Nanobody design against antitoxin HipB

The target was antitoxin HipB from Gammaproteobacteria.

Target sequence: MVITTAKMLSHVIREFRYQGDLSQTDVAKLSGTTQARISAFENEPERTKLETLFKILAGLELELIVQPRKKSSDTARSIKEPTATYDDDEAW

Starting nanobody, numbered sequentially along the chain: EVQLVESGGGVVQPGGSLRLSCAASGFTKRSPSLYWYRQAAGIERELIASISIRGDAFYVDSVKGRFTISRDNSENTMYLQMNSLRAEDTGLYYCTALLYSLRAGVPASTTEYWGQGTLVTVSS

The two are predicted to dock like this:
């Protein structure tokens, strides 16, 4: 999934914690940090140090991928031929 | 099998309202995280709203105060109430589900499911 803001990231990571049935303390243990830092990340992610973020990601077995933003008109593999018109009920 | 079915799209005038629905079925072990995405012409799909399995809502800034997400866990259905619609809200709206698994001795994994989308057109 594409993440564009700190608040979006903290919401998604919290959802992963819920799905894993993990407390903030459980994540802290997995990440080598404190429950207080997990709570701070979930509530004020924009103030969280990158070092702490990467500890949380490692504890949850997640990684970041940095990639260029895609544009729909210019996808790397896609050839936008009029083949969609071949699948249309209309004559061509 | 897992299915996500969106409905409630249509054509409305600026300032109008629509309510989108997403029926999620086939999730047998646990409830997924649920999200609404929007795709406008010439733009990549973007997350616009999410609701946690515990009822916490997230919105991107462009829809805050206009859109309300809700979830009915008894029917595995998610809703998006869209008010004060603008031309820039025009697009294909997707319901998505995300499952995450973390288990000892097994690498963590995610699985994403996507609906086919429901079209929203805001035009005068």

All structures and outcomes reported here were predicted by computation, and none was measured at the bench.

1. The first mutant was S33I/Y35N/F58I, with the starting nanobody as the reference. In CDR1, S33 hydrogen-bonded to target E15 and Q19, and Y35 lay against target M1; in CDR2, F58 covered target K7, M8 and H11. The predicted effect on binding was neutral, and the reference was kept. The binder repositioned, with I33 against target E15 and F16, N35 only grazing M1, and I58 holding M8 and H11. New nonpolar contacts may have offset the lost hydrogen bonds.

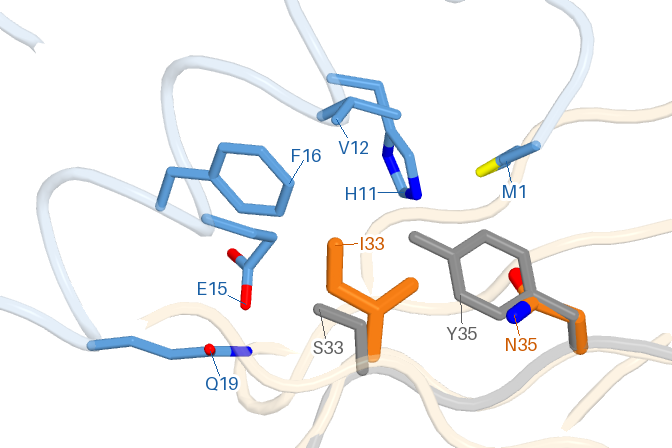
S33I/Y35N near target M1, E15, F16 and Q19, with the old binder overlaid on the new pose (old side chains gray, new ones orange, target residues blue). These views use one predicted model apiece and draw its polar contacts as dashes; some don't hold up in repeat predictions, and the text doesn't count them.

2. In S52R/Y100M/E112I, the original S52 of CDR2 touched target E15 and Y18. In CDR3, Y100 sat against target F16, Q19 and L62 and hydrogen-bonded to Q19 and the L60 backbone, while binder E112 skimmed target M1. Introduced into the reference, the changes produced a large predicted loss in binding and were dropped. The mutant could not be placed reliably on the target. Losing the tyrosine's ring and hydroxyl was one plausible cause.

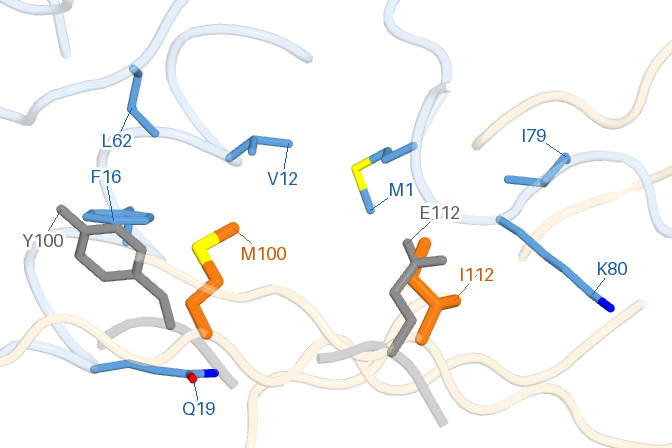
Y100M/E112I with target M1, F16, Q19 and L62.

3. S33H replaced the CDR1 serine that hydrogen-bonded to target E15 and Q19. The outcome was a less stable modelled complex, and the change was discarded. H33 leaned on target H11 and E15 but made neither bond. The binder moved, and its S50 and I53 lost their hydrogen bonds to target H11 and E15, respectively. A new bond from binder R54 to target Y18 apparently did not compensate.

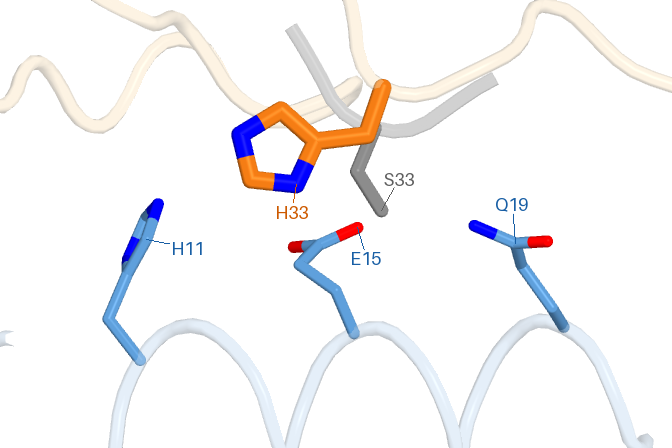
S33H beside target H11, E15 and Q19.

4. S52N put an amide in place of the CDR2 serine resting against target E15 and Y18. Judged against the reference, its effect on predicted binding was neutral, and it was not adopted. N52 scarcely reached either residue, and hydrogen bonds from binder S33 to target Q19 and binder I53 to target E15 disappeared. Gains in CDR3 may have balanced this: T110 met target F16, and E112 bonded to the backbone of target M1.

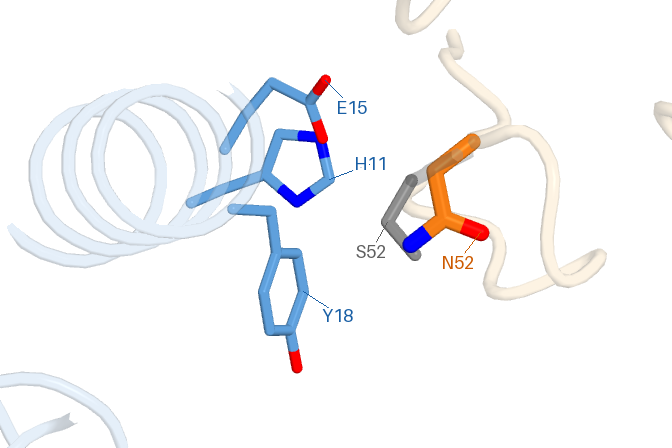
S52N with target H11, E15 and Y18.

5. S33N/L99Y/Y100N altered the binder around target Q19, to which S33 and the Y100 backbone hydrogen-bonded and which L99 of CDR3 just brushed. Placed in the reference, the set produced a steep loss in computed binding and was rejected. No dependable arrangement of the complex emerged. Asparagine probably could not cover target F16 and L62 as binder Y100 had, although the other changes may have contributed.

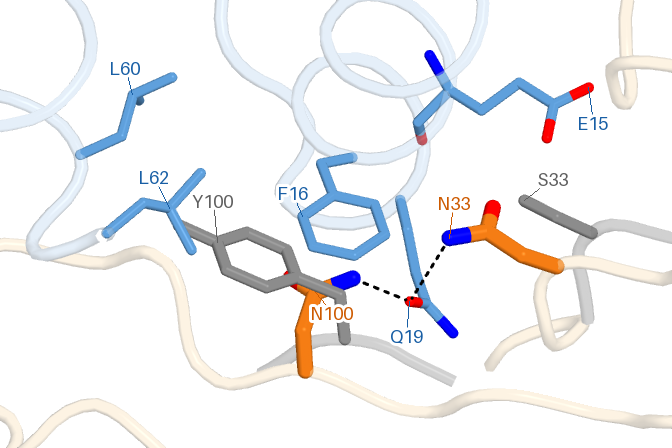
S33N/Y100N near target E15, F16, Q19, L60 and L62.

6. L99I exchanged the CDR3 leucine at the fringe of target Q19 for its isomer. The change stabilized the predicted complex, and this mutant became the reference. I99 stayed just as peripheral, while binder E112 gained a hydrogen bond to the target M1 backbone and binder L102 left target L60. These contacts did not clearly explain the gain; a beta-branched residue may have favored a useful loop shape.

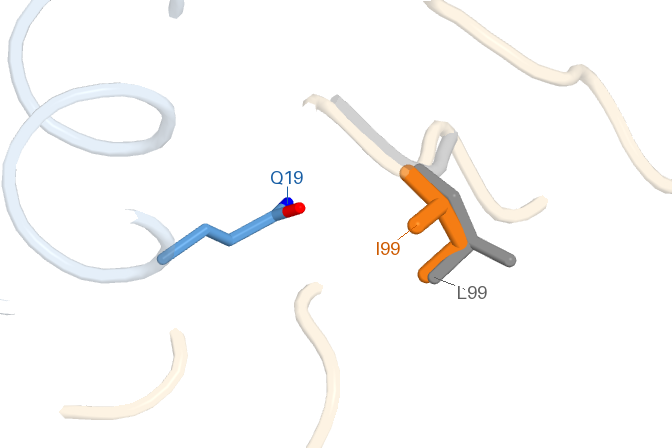
L99I beside target Q19.

7. In S33P/F58L/L102I, the outgoing S33 touched target E15, F58 spanned target K7, M8 and H11, and L102 of CDR3 met target E61. The effect on predicted binding was a reduction, so the reference stood. P33 contacted target E15 and Q19, and I102 reached target L60 and E61, but L58 no longer met target K7 and binder S50 left target H11. Thinner coverage of that helix may have outweighed the additions.

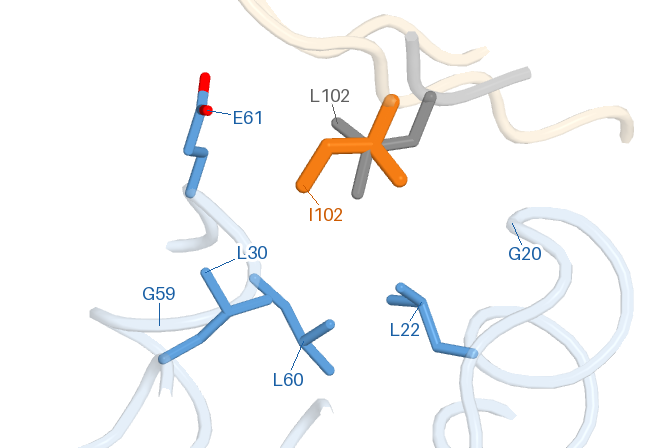
L102I near target L22, L30, L60 and E61.

8. R54Y/L98F/L102Y brought aromatic rings into CDR2 and CDR3. Binder R54 had rested on target Y18, and L102 on target E61; L98 had touched target M1 and F16, with a backbone hydrogen bond to Q19. Introduced into the reference, the changes produced a predicted gain in binding, and all were carried forward. The binder settled differently: Y102 lay against target L22 and L30, F98 kept only target M1, and Y54 grazed target R14. Binder K29 also formed a salt bridge with target D21. Covering the leucines with a ring and pairing those charges plausibly helped, but this mutant could not apportion the credit.

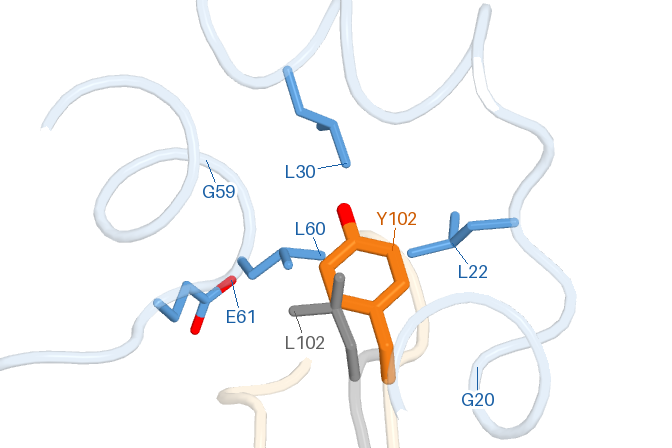
L102Y with target G20, L22, L30, L60 and E61.

9. Y35F removed the hydroxyl from the CDR1 tyrosine lying against target M1 and M8. The outcome was a strongly destabilized modelled complex, and the change was dropped. F35 made only glancing contact with target V12 and E15. As the binder moved, its L47 left target V2 and its D56 left target H11. The hydroxyl had shown no hydrogen bond to the target, so any role was probably indirect. A need for polarity here would fit the tolerance of N35 in mutant 1, though that was a different background.

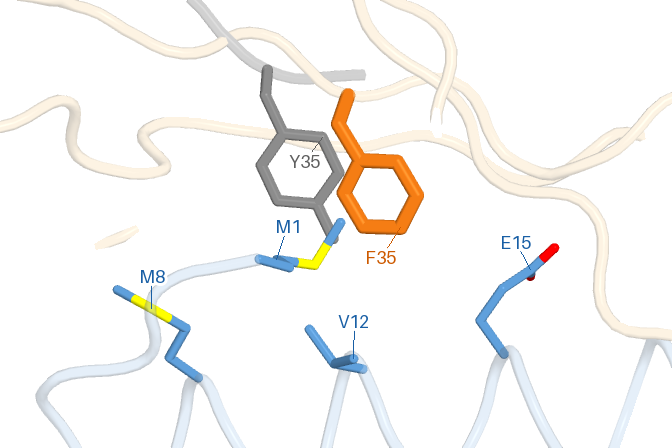
Y35F among target M1, M8, V12 and E15.

10. F98I/Y102V substituted smaller, branched side chains in CDR3, where F98 touched target M1 and Y102 covered target L22 and L30. Judged against the reference, the effect on computed binding was a large reduction, and both rings were retained. The prediction gave no trustworthy binding position. Valine was probably too short to reach the leucines, although its effect could not be separated from that of I98.

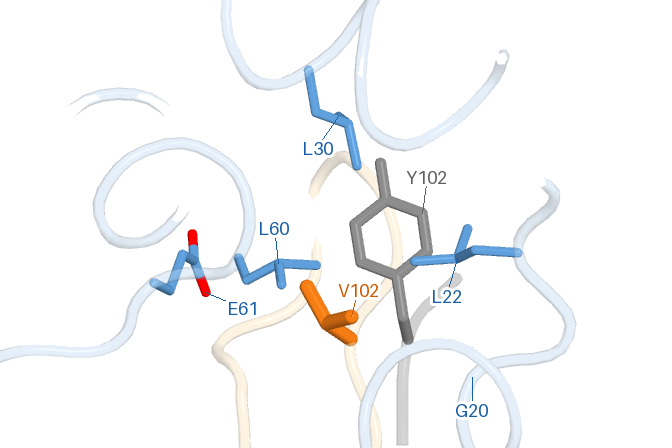
Y102V near target L22, L30 and L60.

11. In S33R/I53V/Y100W, binder S33 had hydrogen-bonded to target E15, which I53 of CDR2 lightly touched. Y100 had nestled among target F16, G20, L60 and L62. Added to the reference, the changes produced a severe predicted loss in binding and were discarded. The binder's placement was too uncertain to assign contacts. Tryptophan lacks the hydroxyl that presumably bonded to the target L60 backbone, and either it or the long arginine may have crowded the interface.

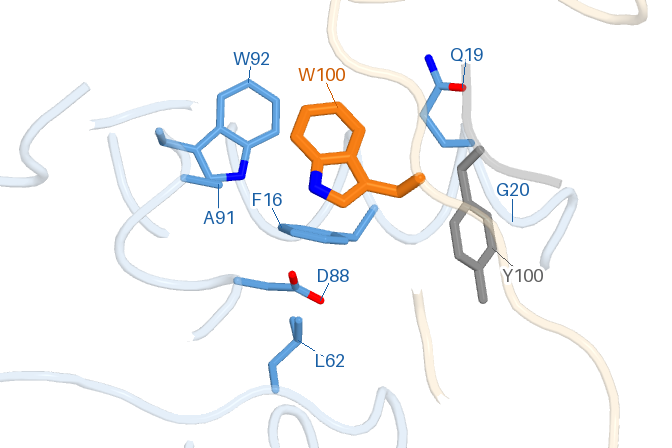
Y100W with target F16, Q19, G20 and L62.

12. R30K/I53L/Y100T combined conservative changes at CDR1 R30 and CDR2 I53, which skimmed target Y18 and E15 respectively, with replacement of the tyrosine beside target F16 and L62. The predicted complex was greatly destabilized, and the reference was kept. Again no reliable geometry was found. Every mutant lacking Y100 had behaved this way, suggesting that tyrosine's particular size and hydrogen bonding mattered, although it was never changed alone.

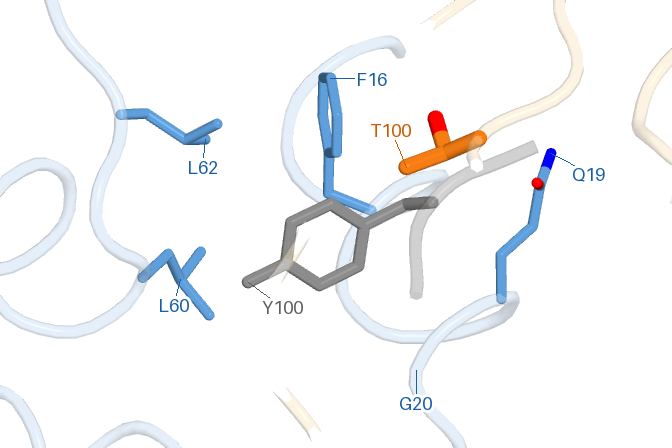
Y100T beside target F16, Q19, G20, L60 and L62.

13. V106Q placed a polar side chain in CDR3, where valine had only marginal contact with target E61. Its effect on predicted binding was neutral, and it was not taken forward. The binder moved, but Q106 remained just as marginal. The position probably lay too far out for either side chain to contribute much.

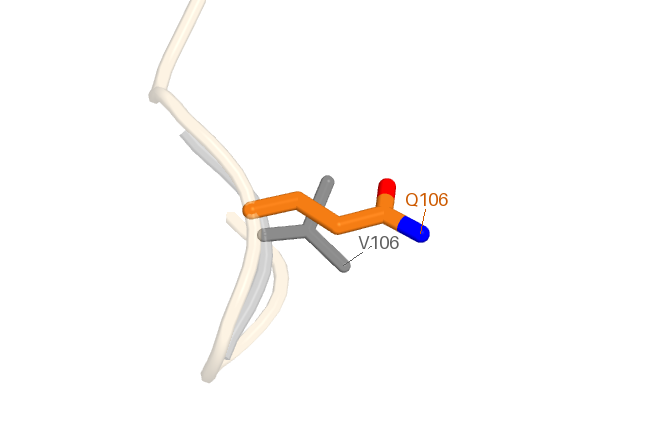
V106Q, with the old binder overlaid on the new pose and no target residue near enough to draw.

14. G55D/D56E changed neighbors in CDR2. G55 had no consistent target contact, while D56 touched and hydrogen-bonded to target H11. Introduced into the reference, the pair produced a gain in modelled binding, and this mutant became the new reference. D55 made no lasting contact either, and E56 stayed against target H11 without the bond. Farther away, binder K29 gained contact with target Y18 and a hydrogen bond to its backbone, and framework E46 met target K70. The local contacts did not explain the gain, which may have come from better seating overall.

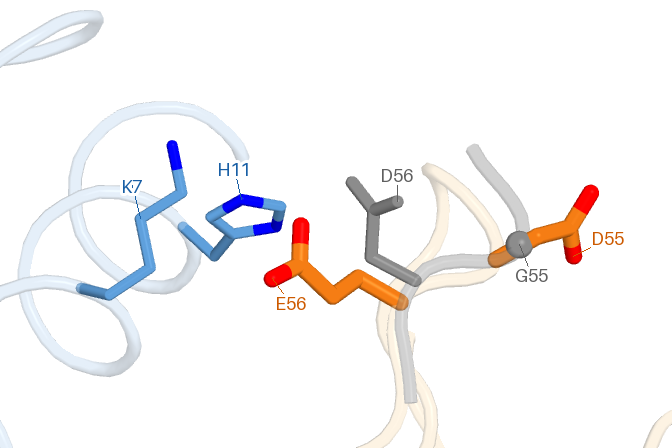
G55D/D56E with target K7 and H11.

15. Y54R restored the starting residue at a CDR2 position where tyrosine now lay against target H11 and R14 and hydrogen-bonded to R14. The change greatly destabilized the computed complex and was rejected. R54 returned to target Y18 and the binder moved, recovering some early contacts but losing the hydrogen bonds from its K29 to the backbone of target Y18 and Q19. This isolated Y54 as important in this background, probably because a neutral ring suited the space beside target R14 better than another positive charge.

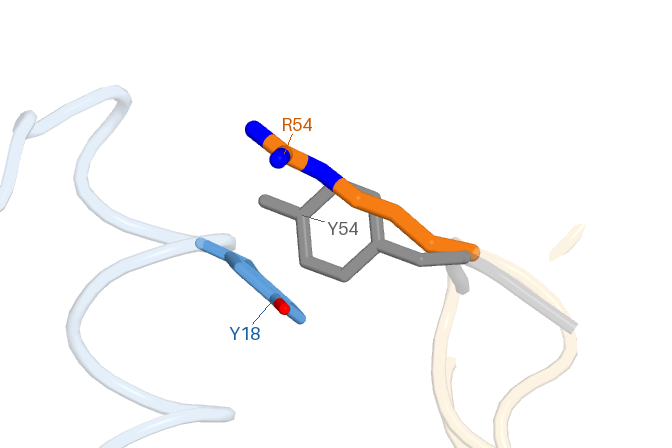
Y54R near target Y18, with the old binder overlaid on the new pose.

16. In P32K/Y35I/F58T, the original P32 of CDR1 brushed target E15 and Q19, Y35 touched target M1 and M8, and F58 covered target K7, M8 and H11. Against the reference, the effect was a large reduction in predicted binding, and the changes were dropped. The mutant had no well-defined position on the target. Removing both rings around target M8 was a likely cause, though losing the proline may also have loosened CDR1.

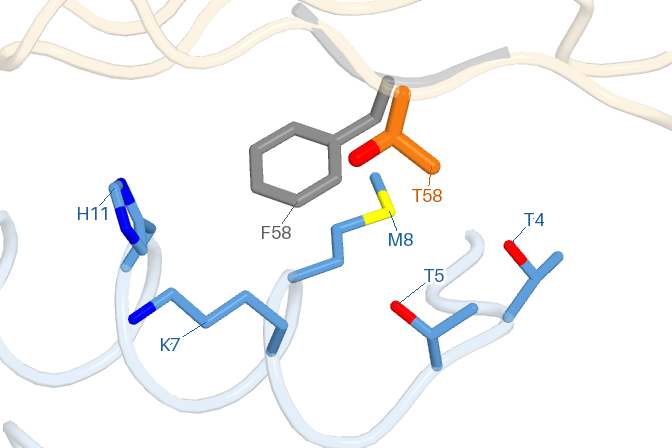
F58T near target K7, M8 and H11, with the mutant overlaid on the earlier design's pose.

17. Y35F was made in the reference that now carried G55D/D56E, where binder Y35 still touched target M1 and M8. It produced a large predicted loss in binding and was not kept. F35 held only target M1 as the binder moved. Binder S52 lost its hydrogen bond to target H11, R30 left target Y18, and E46 left target K70. Together with mutant 9, this suggested that the hydroxyl helped to seat the binder, by a route the contacts did not reveal.

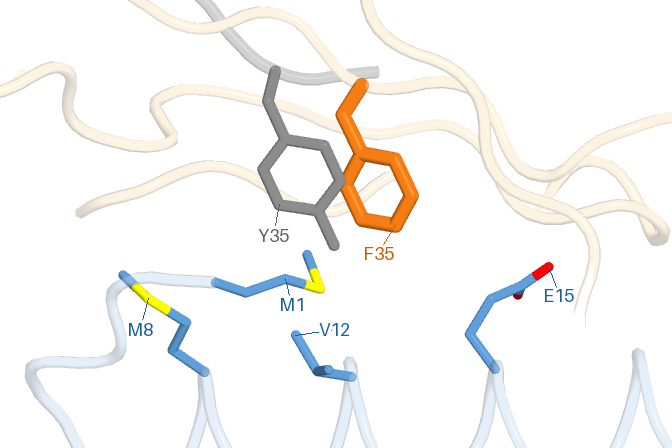
Y35F with target M1, M8, V12 and E15.

The best design was mutant 14, which differed from the start by R54Y/G55D/D56E/L98F/L99I/L102Y. It was predicted to bind far better than the starting nanobody, and its interface was modelled with confidence.

Final sequence: EVQLVESGGGVVQPGGSLRLSCAASGFTKRSPSLYWYRQAAGIERELIASISIYDEAFYVDSVKGRFTISRDNSENTMYLQMNSLRAEDTGLYYCTAFIYSYRAGVPASTTEYWGQGTLVTVSS

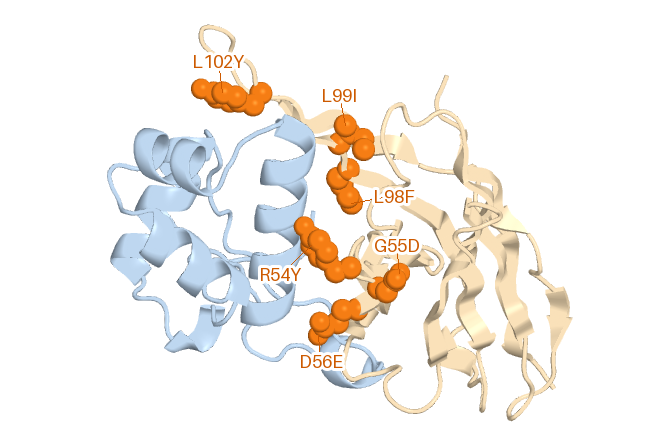
The whole final complex, with the target pale blue, the binder pale orange and the side chains that differ from the start shown as orange spheres.

Against HipB, the predictions favored aromatic side chains spread across the binder's loops. In CDR3, Y100 lay among target F16, G20, L60 and L62 while hydrogen-bonding to the L60 backbone. Binder Y102 covered target L22 and L30, and F98 met target M1, although these rings were only assessed together. Isoleucine was preferred to leucine at binder position 99. Along the target helix, the favored residues were Y54 against target H11 and R14, F58 across target K7, M8 and H11, and Y35 beside target M1 and M8. Polar contacts completed the site, with binder S33 bonding to target E15 and binder K29 pairing with target D21. The binder's acidic D55 and E56 were favored as a pair.

The clearest things to avoid, each predicted from a single change, were phenylalanine at binder position 35, arginine at 54 in the final background, and histidine at 33 in the starting one. Combinations that replaced Y100, or removed the rings at 98 and 102 or at 35 and 58, were also strongly disfavored.